The target is an ImmA/IrrE family metallo-endopeptidase from Oscillospiraceae, or possibly one domain of it. The binding site spans strands carrying mostly hydrophobic side chains, along with nearby loops that mix polar and nonpolar residues.

Target sequence: MLGISCSEIRKKVRRLVSRYKTSDPSELCRCMDIILCEADFGNSETAIKAMTMTVSRVSCIQYSRTLPDVVRHFIIAHELGHAVLHRRNHIDTGFFDDVSVTEREANLFAAELLFGESRELYEKMKNSEGSLFQFAAEYKVPYELLAYKIEIMKDEGYDVPELPYRPDSRFLGGNLWNEKCCNCG

The starting design, a 68-residue minibinder: SSEPKKILKKLKKVLEEKLKEAKDESVREKVKIYIPVVQELIKEIPESETAVTFARELFDTMVRSVNQ

In silico complex, binder last:
Amino acid sequence: MLGISCSEIRKKVRRLVSRYKTSDPSELCRCMDIILCEADFGNSETAIKAMTMTVSRVSCIQYSRTLPDVVRHFIIAHELGHAVLHRRNHIDTGFFDDVSVTEREANLFAAELLFGESRELYEKMKNSEGSLFQFAAEYKVPYELLAYKIEIMKDEGYDVPELPYRPDSRFLGGNLWNEKCCNCG
Amino acid sequence: SSEPKKILKKLKKVLEEKLKEAKDESVREKVKIYIPVVQELIKEIPESETAVTFARELFDTMVRSVNQ
Repeated sequence: MLGISCSEIRKKVRRLVSRYKTSDPSELCRCMDIILCEADFGNSETAIKAMTMTVSRVSCIQYSRTLPDVVRHFIIAHELGHAVLHRRNHIDTGFFDDVSVTEREANLFAAELLFGESRELYEKMKNSEGSLFQFAAEYKVPYELLAYKIEIMKDEGYDVPELPYRPDSRFLGGNLWNEKCCNCG
Repeated sequence: SSEPKKILKKLKKVLEEKLKEAKDESVREKVKIYIPVVQELIKEIPESETAVTFARELFDTMVRSVNQ
């Protein structure tokens, strides 16, 4: 079994943020000498959204130019998780080669990076009168990503709410813009 | 070794020639994915020593991958 624990992922994220003094995924790529490139993969349902390639410990993340800015931010964090956690010589480890275990780990990495430290988040959640859906909207992230952060908080021993359903590990792999943002329209 | 784009352009040519020759459908599908990936890298890859190292290693890795 090759799974990486929530505790190990949390520690890796906290170490990176402490070392480089930023939680911004694009800035972390710059600091870590990870090549970050925009790409035009088209808009079809099967089009590549993002990729991570690591060869001889040099990583390159490509992200689709058609991604909305908000989605782009989170997808770069997810791909950074692959570059940090899944450091074997490989190509197409993004959405093409992933098994559900590695996608889950990349989502946990992204959730920890983007939501920050659990103690601070927990205090905000205790002081909030809104639902978890409303809280996720405040942070401008999909509810599914908050669900991964709650899993980390439970692992740390925080008394956080139970989720009404478990998130799909592939939730960032689809056309999130059309499915999530167009619910209103 | 100053231009990662030159390396990637050579890689693209090798992949395009492989697509003409390959009969194995799994190899053909791999090459069809690799070509647009490499083409977009040519457009955007920075001119750094890290990028040169990446381009060289990618060339070797992709060529090995499609020749198996």

The binder met this site mainly through its second and third helices. Each mutant carried one edit to the running best, the top design up to that point, and was compared with it. Nothing was measured: all structures and binding effects here are computed predictions.

## Mutant 1: E57A

With E57A in place, the binder was predicted to bind more loosely. On helix 3, E57 had rested against the target's V55 and S56 and hydrogen-bonded to S56. Alanine is short and cannot make that bond, which may explain the loss, though the mutant had no reliable pose to inspect. E57 stayed.

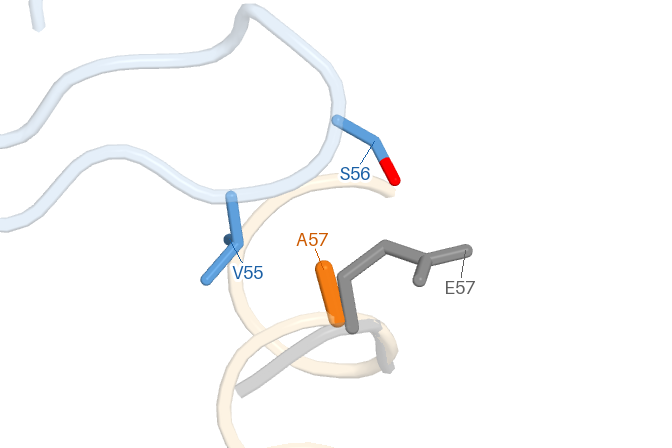
E57A laid onto the earlier design's pose near target V55 and S56, with the old side chain in gray, the new one in orange and target residues in blue. Here and below, any dashes link polar atoms that lie close in one sampled model; the text counts only contacts that most of the models share.

## Mutant 2: I33F

The I33F binder was predicted to bind far more strongly than the running best. Isoleucine at this helix 2 position had touched only the target's F96, whereas phenylalanine reached target I48, M51, T93 and F95. The broad ring probably filled a largely hydrophobic patch that the smaller side chain had left open. This mutant became the running best.

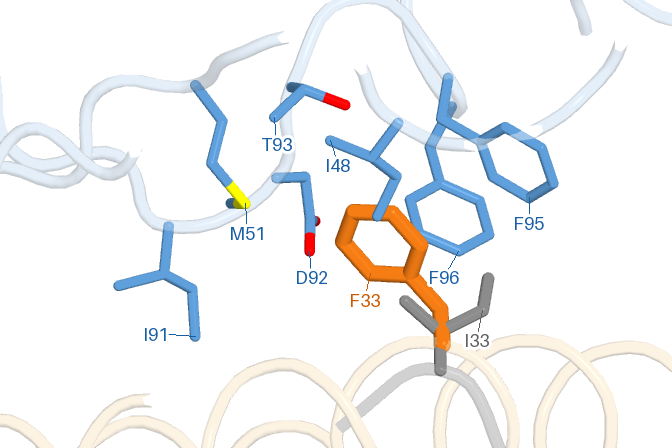
I33F among target residues including I48, M51, T93, F95 and F96.

## Mutant 3: V37I

For predicted binding, V37I was harmful. Like valine, isoleucine at this helix 2 position sat against the target's M51 and M53 and made a backbone hydrogen bond to target Q62. The extra carbon found no new partner, and the unchanged contacts do not explain the decline. Valine was kept.

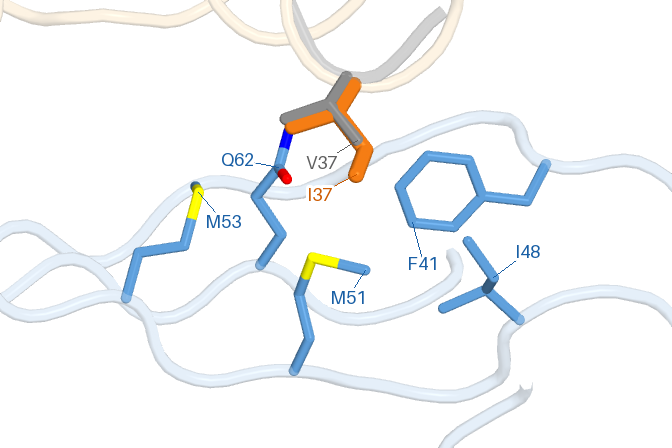
V37I beside target M51, M53 and Q62.

## Mutant 4: F54W

Once F54W was made, the binder was expected to hold the target much more loosely. F54, on helix 3, had nestled among the target's I35, M53, V55, V58 and C60, a hydrophobic strand surface. The mutant could not be placed with confidence. Tryptophan's larger double ring may not fit a space that suited phenylalanine, and the edit was dropped.

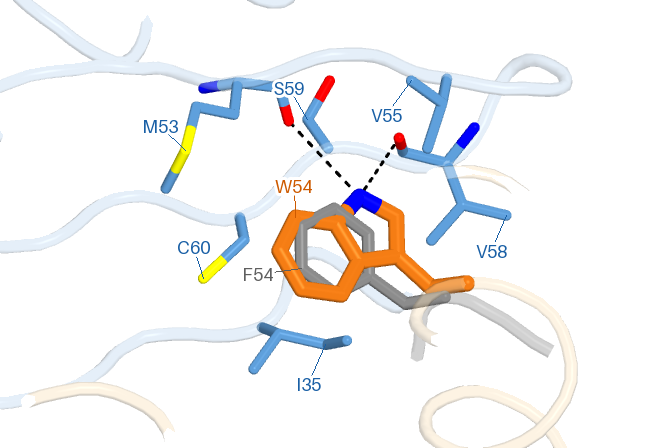
F54W with target I35, M53, V55, V58 and C60.

## Mutant 5: L41Q

The L41Q binder bound far more weakly than the running best in the prediction. L41, on helix 2, had leaned on the target's Q62, and with glutamine there was no dependable pose. That modest contact hardly accounts for so large an effect, but a polar amide may be a poor substitute for leucine's compact, nonpolar bulk. L41 remained.

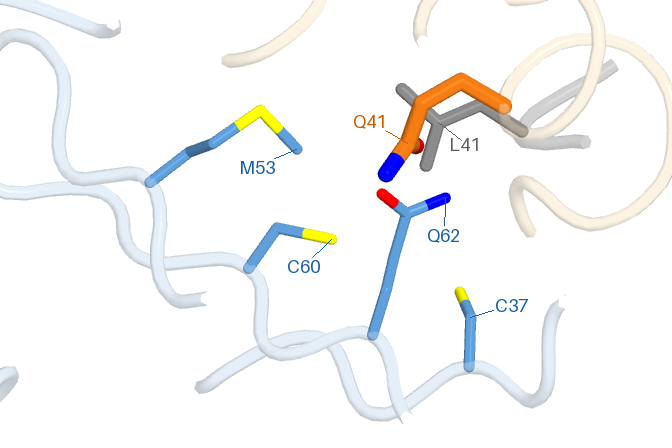
L41Q near target C37, M53, C60 and Q62.

## Mutant 6: E40N

For computed binding, E40N made little difference. E40, on helix 2, had lain along the target's A39, D40 and F41, hydrogen-bonding to the backbone of D40. Asparagine lost F41 but kept the rest, suggesting that the bond mattered more than the charge.

Elsewhere, binder F33 left target I48, binder V37 lost its backbone bond to target Q62, and binder E44 came near the like-charged target E38, all without a clear net cost. The running best was unchanged.

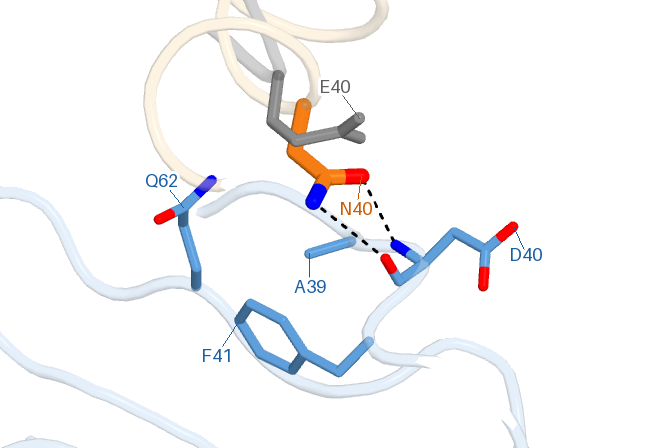
E40N alongside target A39, D40 and F41.

## Mutant 7: V37T

With V37T, modelled binding became much looser. Threonine is about the shape of valine but has a hydroxyl in place of one methyl group. It still touched the target's M53, yet lost target M51 and the backbone bond to target Q62. A polar group is probably unwelcome against these methionines. The edit was discarded.

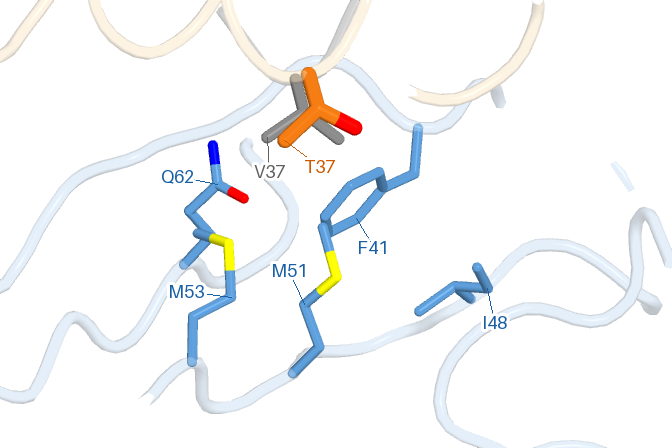
V37T near target M51, M53 and Q62.

## Mutant 8: F54L

The F54L binder was predicted to bind far more weakly than the running best. Leucine held on to the target's I35, V58 and C60 but no longer reached M53 or V55. A salt bridge between binder E44 and target R65 also disappeared. Hydrophobicity alone seemed insufficient without the span of the ring, so F54 stayed.

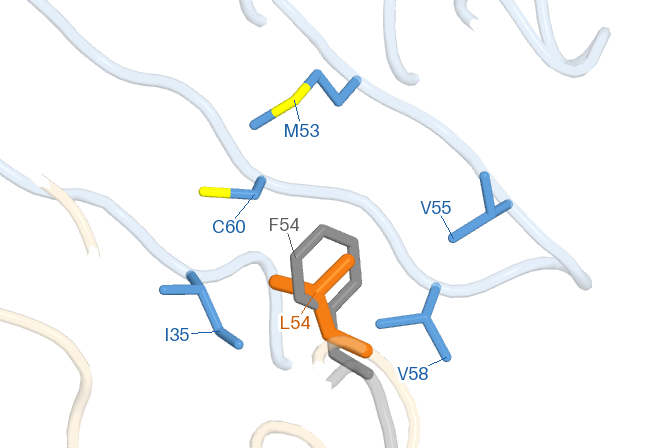
F54L with target I35, M53, V55, V58 and C60.

## Mutant 9: T61E

For predicted binding, T61E was beneficial. Glutamate at this helix 3 position touched the target's V55 and I91, just as threonine had, while binder F33 gained a contact with target D92. No new salt bridge or hydrogen bond appeared, so the contacts offer no clear explanation. Glutamate generally favors helices more than threonine does, which might have helped. The edit joined I33F in the running best.

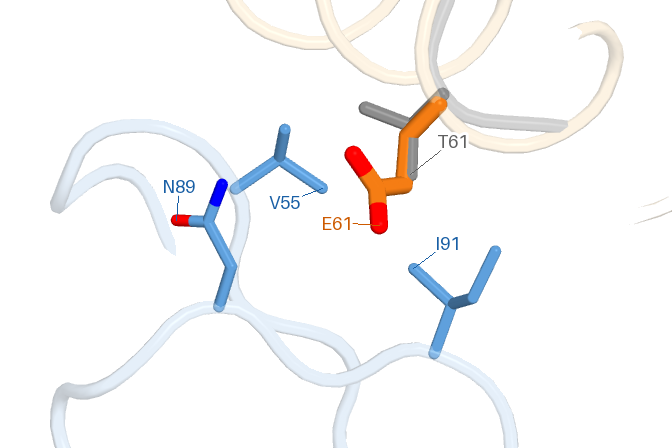
T61E beside target V55, N89 and I91.

## Mutant 10: F54M

Once F54M was introduced, the binder was expected to bind much more loosely. Methionine touched the target's I35, V58, S59 and C60 but, like leucine, missed M53 and V55. New contacts from binder T53 to target V58 and from binder L58 to target M53 did not make up for it. A flexible chain apparently could not stand in for the flat ring, and phenylalanine was retained.

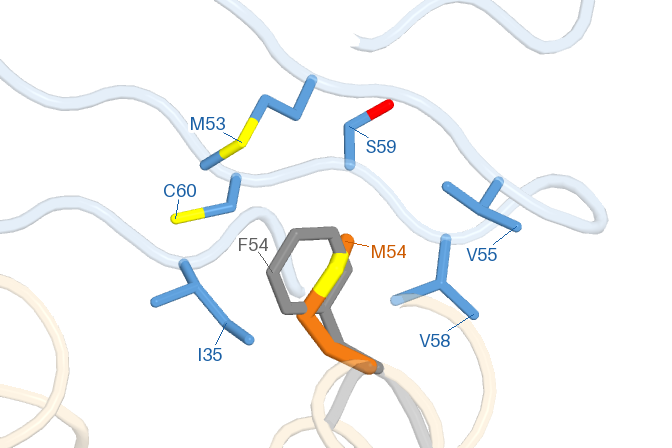
F54M among target I35, M53, V55, V58, S59 and C60.

## Mutant 11: V37I

Made now alongside E61, V37I gave a binder predicted to bind about as strongly as the running best. Isoleucine preserved valine's contacts with the target's M51, M53 and Q62, and this time also reached target F41. That may have offset the earlier penalty, a reminder that an edit's effect can depend on the rest of the design. With no clear gain, valine stayed.

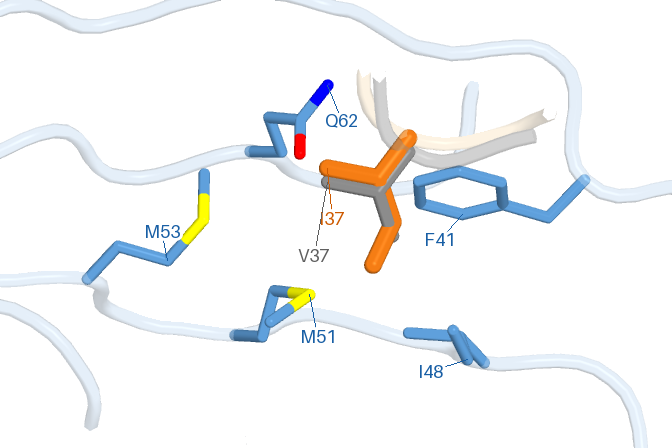
V37I with target F41, M51, M53 and Q62.

## Mutant 12: Y34K

For modelled binding, Y34K was very harmful. Y34, on helix 2, had packed against the target's I91 and D92 and hydrogen-bonded to D92. Lysine only grazed them, although its charge might have been expected to suit the aspartate. Binder K30 also lost target F96, and binder F33 lost target D92. Tyrosine probably fit because it offers both a packing surface and a hydrogen-bonding group, and it was kept.

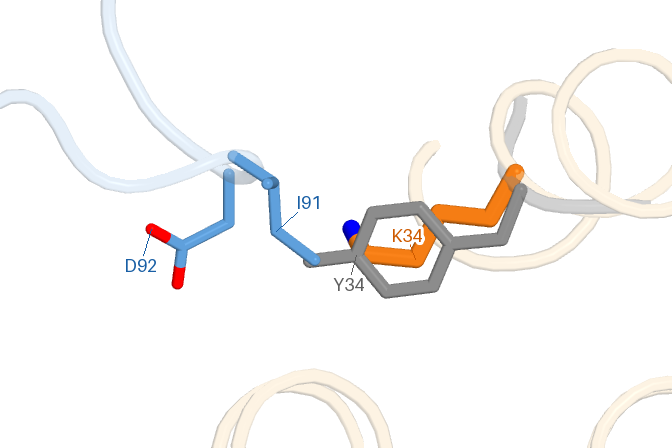
Y34K next to target I91 and D92.

## Mutant 13: E40Y

With E40Y, the binder was predicted to grip the target more loosely. Tyrosine still touched the target's A39 and D40 but lost F41 and the hydrogen bond to the D40 backbone, while binder K30 parted from target F96. Asparagine had also given up F41 without harm, so the missing hydrogen bond is the likelier cause. E40 remained.

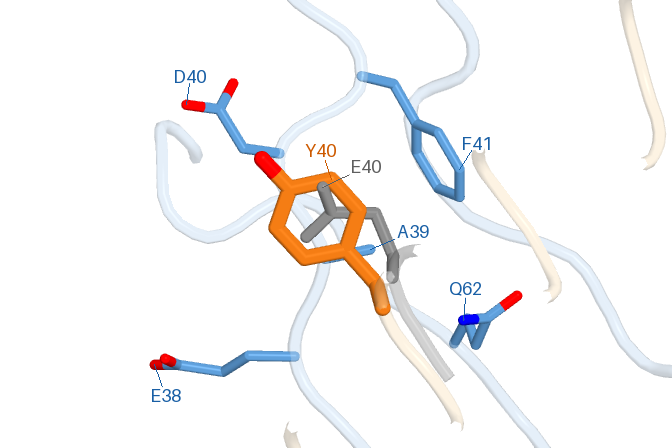
E40Y alongside target A39, D40 and F41.

## Mutant 14: M62L

The M62L binder matched the running best in predicted strength, more or less. On helix 3, leucine lay against the target's I91 as methionine had, suggesting that either hydrophobic side chain serves. Binder V37 gained target F41, while binder F33 lost target D92 and F96. The edit was not carried forward.

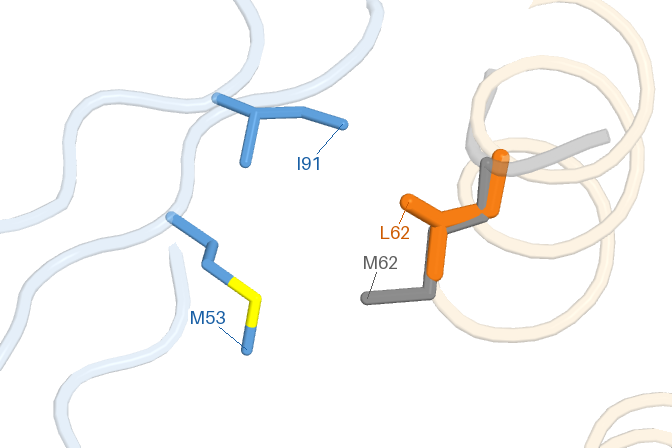
M62L near target M53 and I91.

## Mutant 15: E61W

For computed binding, E61W was detrimental. Tryptophan kept glutamate's contact with the target's I91 but lost V55. Binder Y34 also lost its packing on target I91 and its hydrogen bond to target D92, and binder F33 lost D92 too. The bulky ring may have disturbed how this target loop sat against helix 2. E61 stayed.

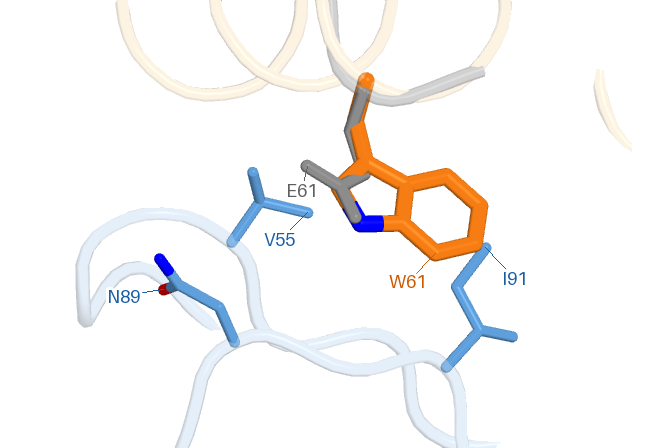
E61W beside target V55, N89 and I91.

## Mutant 16: L41Y

Once L41Y was made, predicted binding was much looser. Leucine had rested on the target's Q62, while the tyrosine mutant, like the glutamine one, yielded no trustworthy pose. Both replacements bring a polar group and a different shape, so the position may need a snug aliphatic side chain. The edit was dropped.

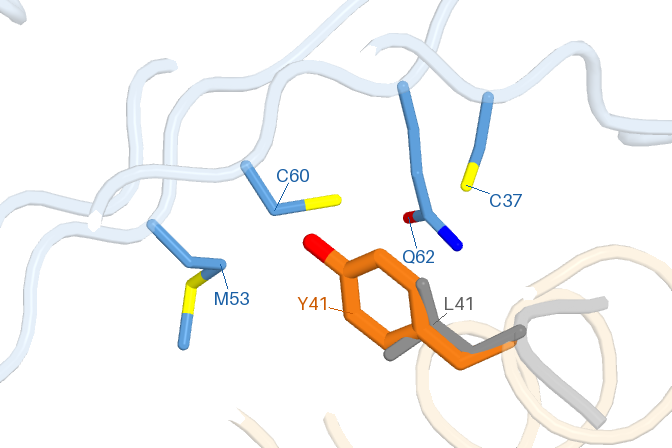
L41Y near target C37, M53, C60 and Q62.

## The final design

The best design overall carried I33F+T61E. It was predicted to bind far better than the starting design, with a confidently modelled interface.

Final sequence: SSEPKKILKKLKKVLEEKLKEAKDESVREKVKFYIPVVQELIKEIPESETAVTFARELFDEMVRSVNQ

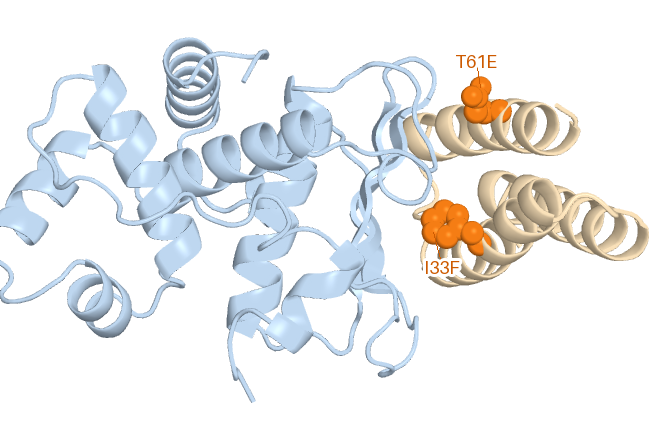
The whole final complex, with the target in pale blue, the binder in pale orange and the side chains that differ from the start as orange spheres.

## What this target wants

The predictions favor aromatic anchors of the right size. Phenylalanine at binder position 54 covers the target's I35, M53, V55, V58 and C60, where leucine, methionine and tryptophan all fared much worse. Phenylalanine at binder position 33 fills the patch around target M51 and F95, and tyrosine at 34 both packs on the target's I91 and bonds to its D92.

Alongside these, the predictions favor compact aliphatic side chains: valine at binder position 37 against the target's methionines, and leucine at 41 against target Q62. Binder position 62 accepts methionine or leucine.

Among the polar positions, they favor glutamate at binder 57, bonded to target S56, and at binder 61, beside target V55 and I91. Binder position 40 takes glutamate or asparagine, either of which can bond to the target's D40 backbone.

The changes to avoid, by these predictions, are polar groups at binder positions 37 and 41, large rings at 40 and 61, lysine at 34, alanine at 57, and any of the tested replacements for F54.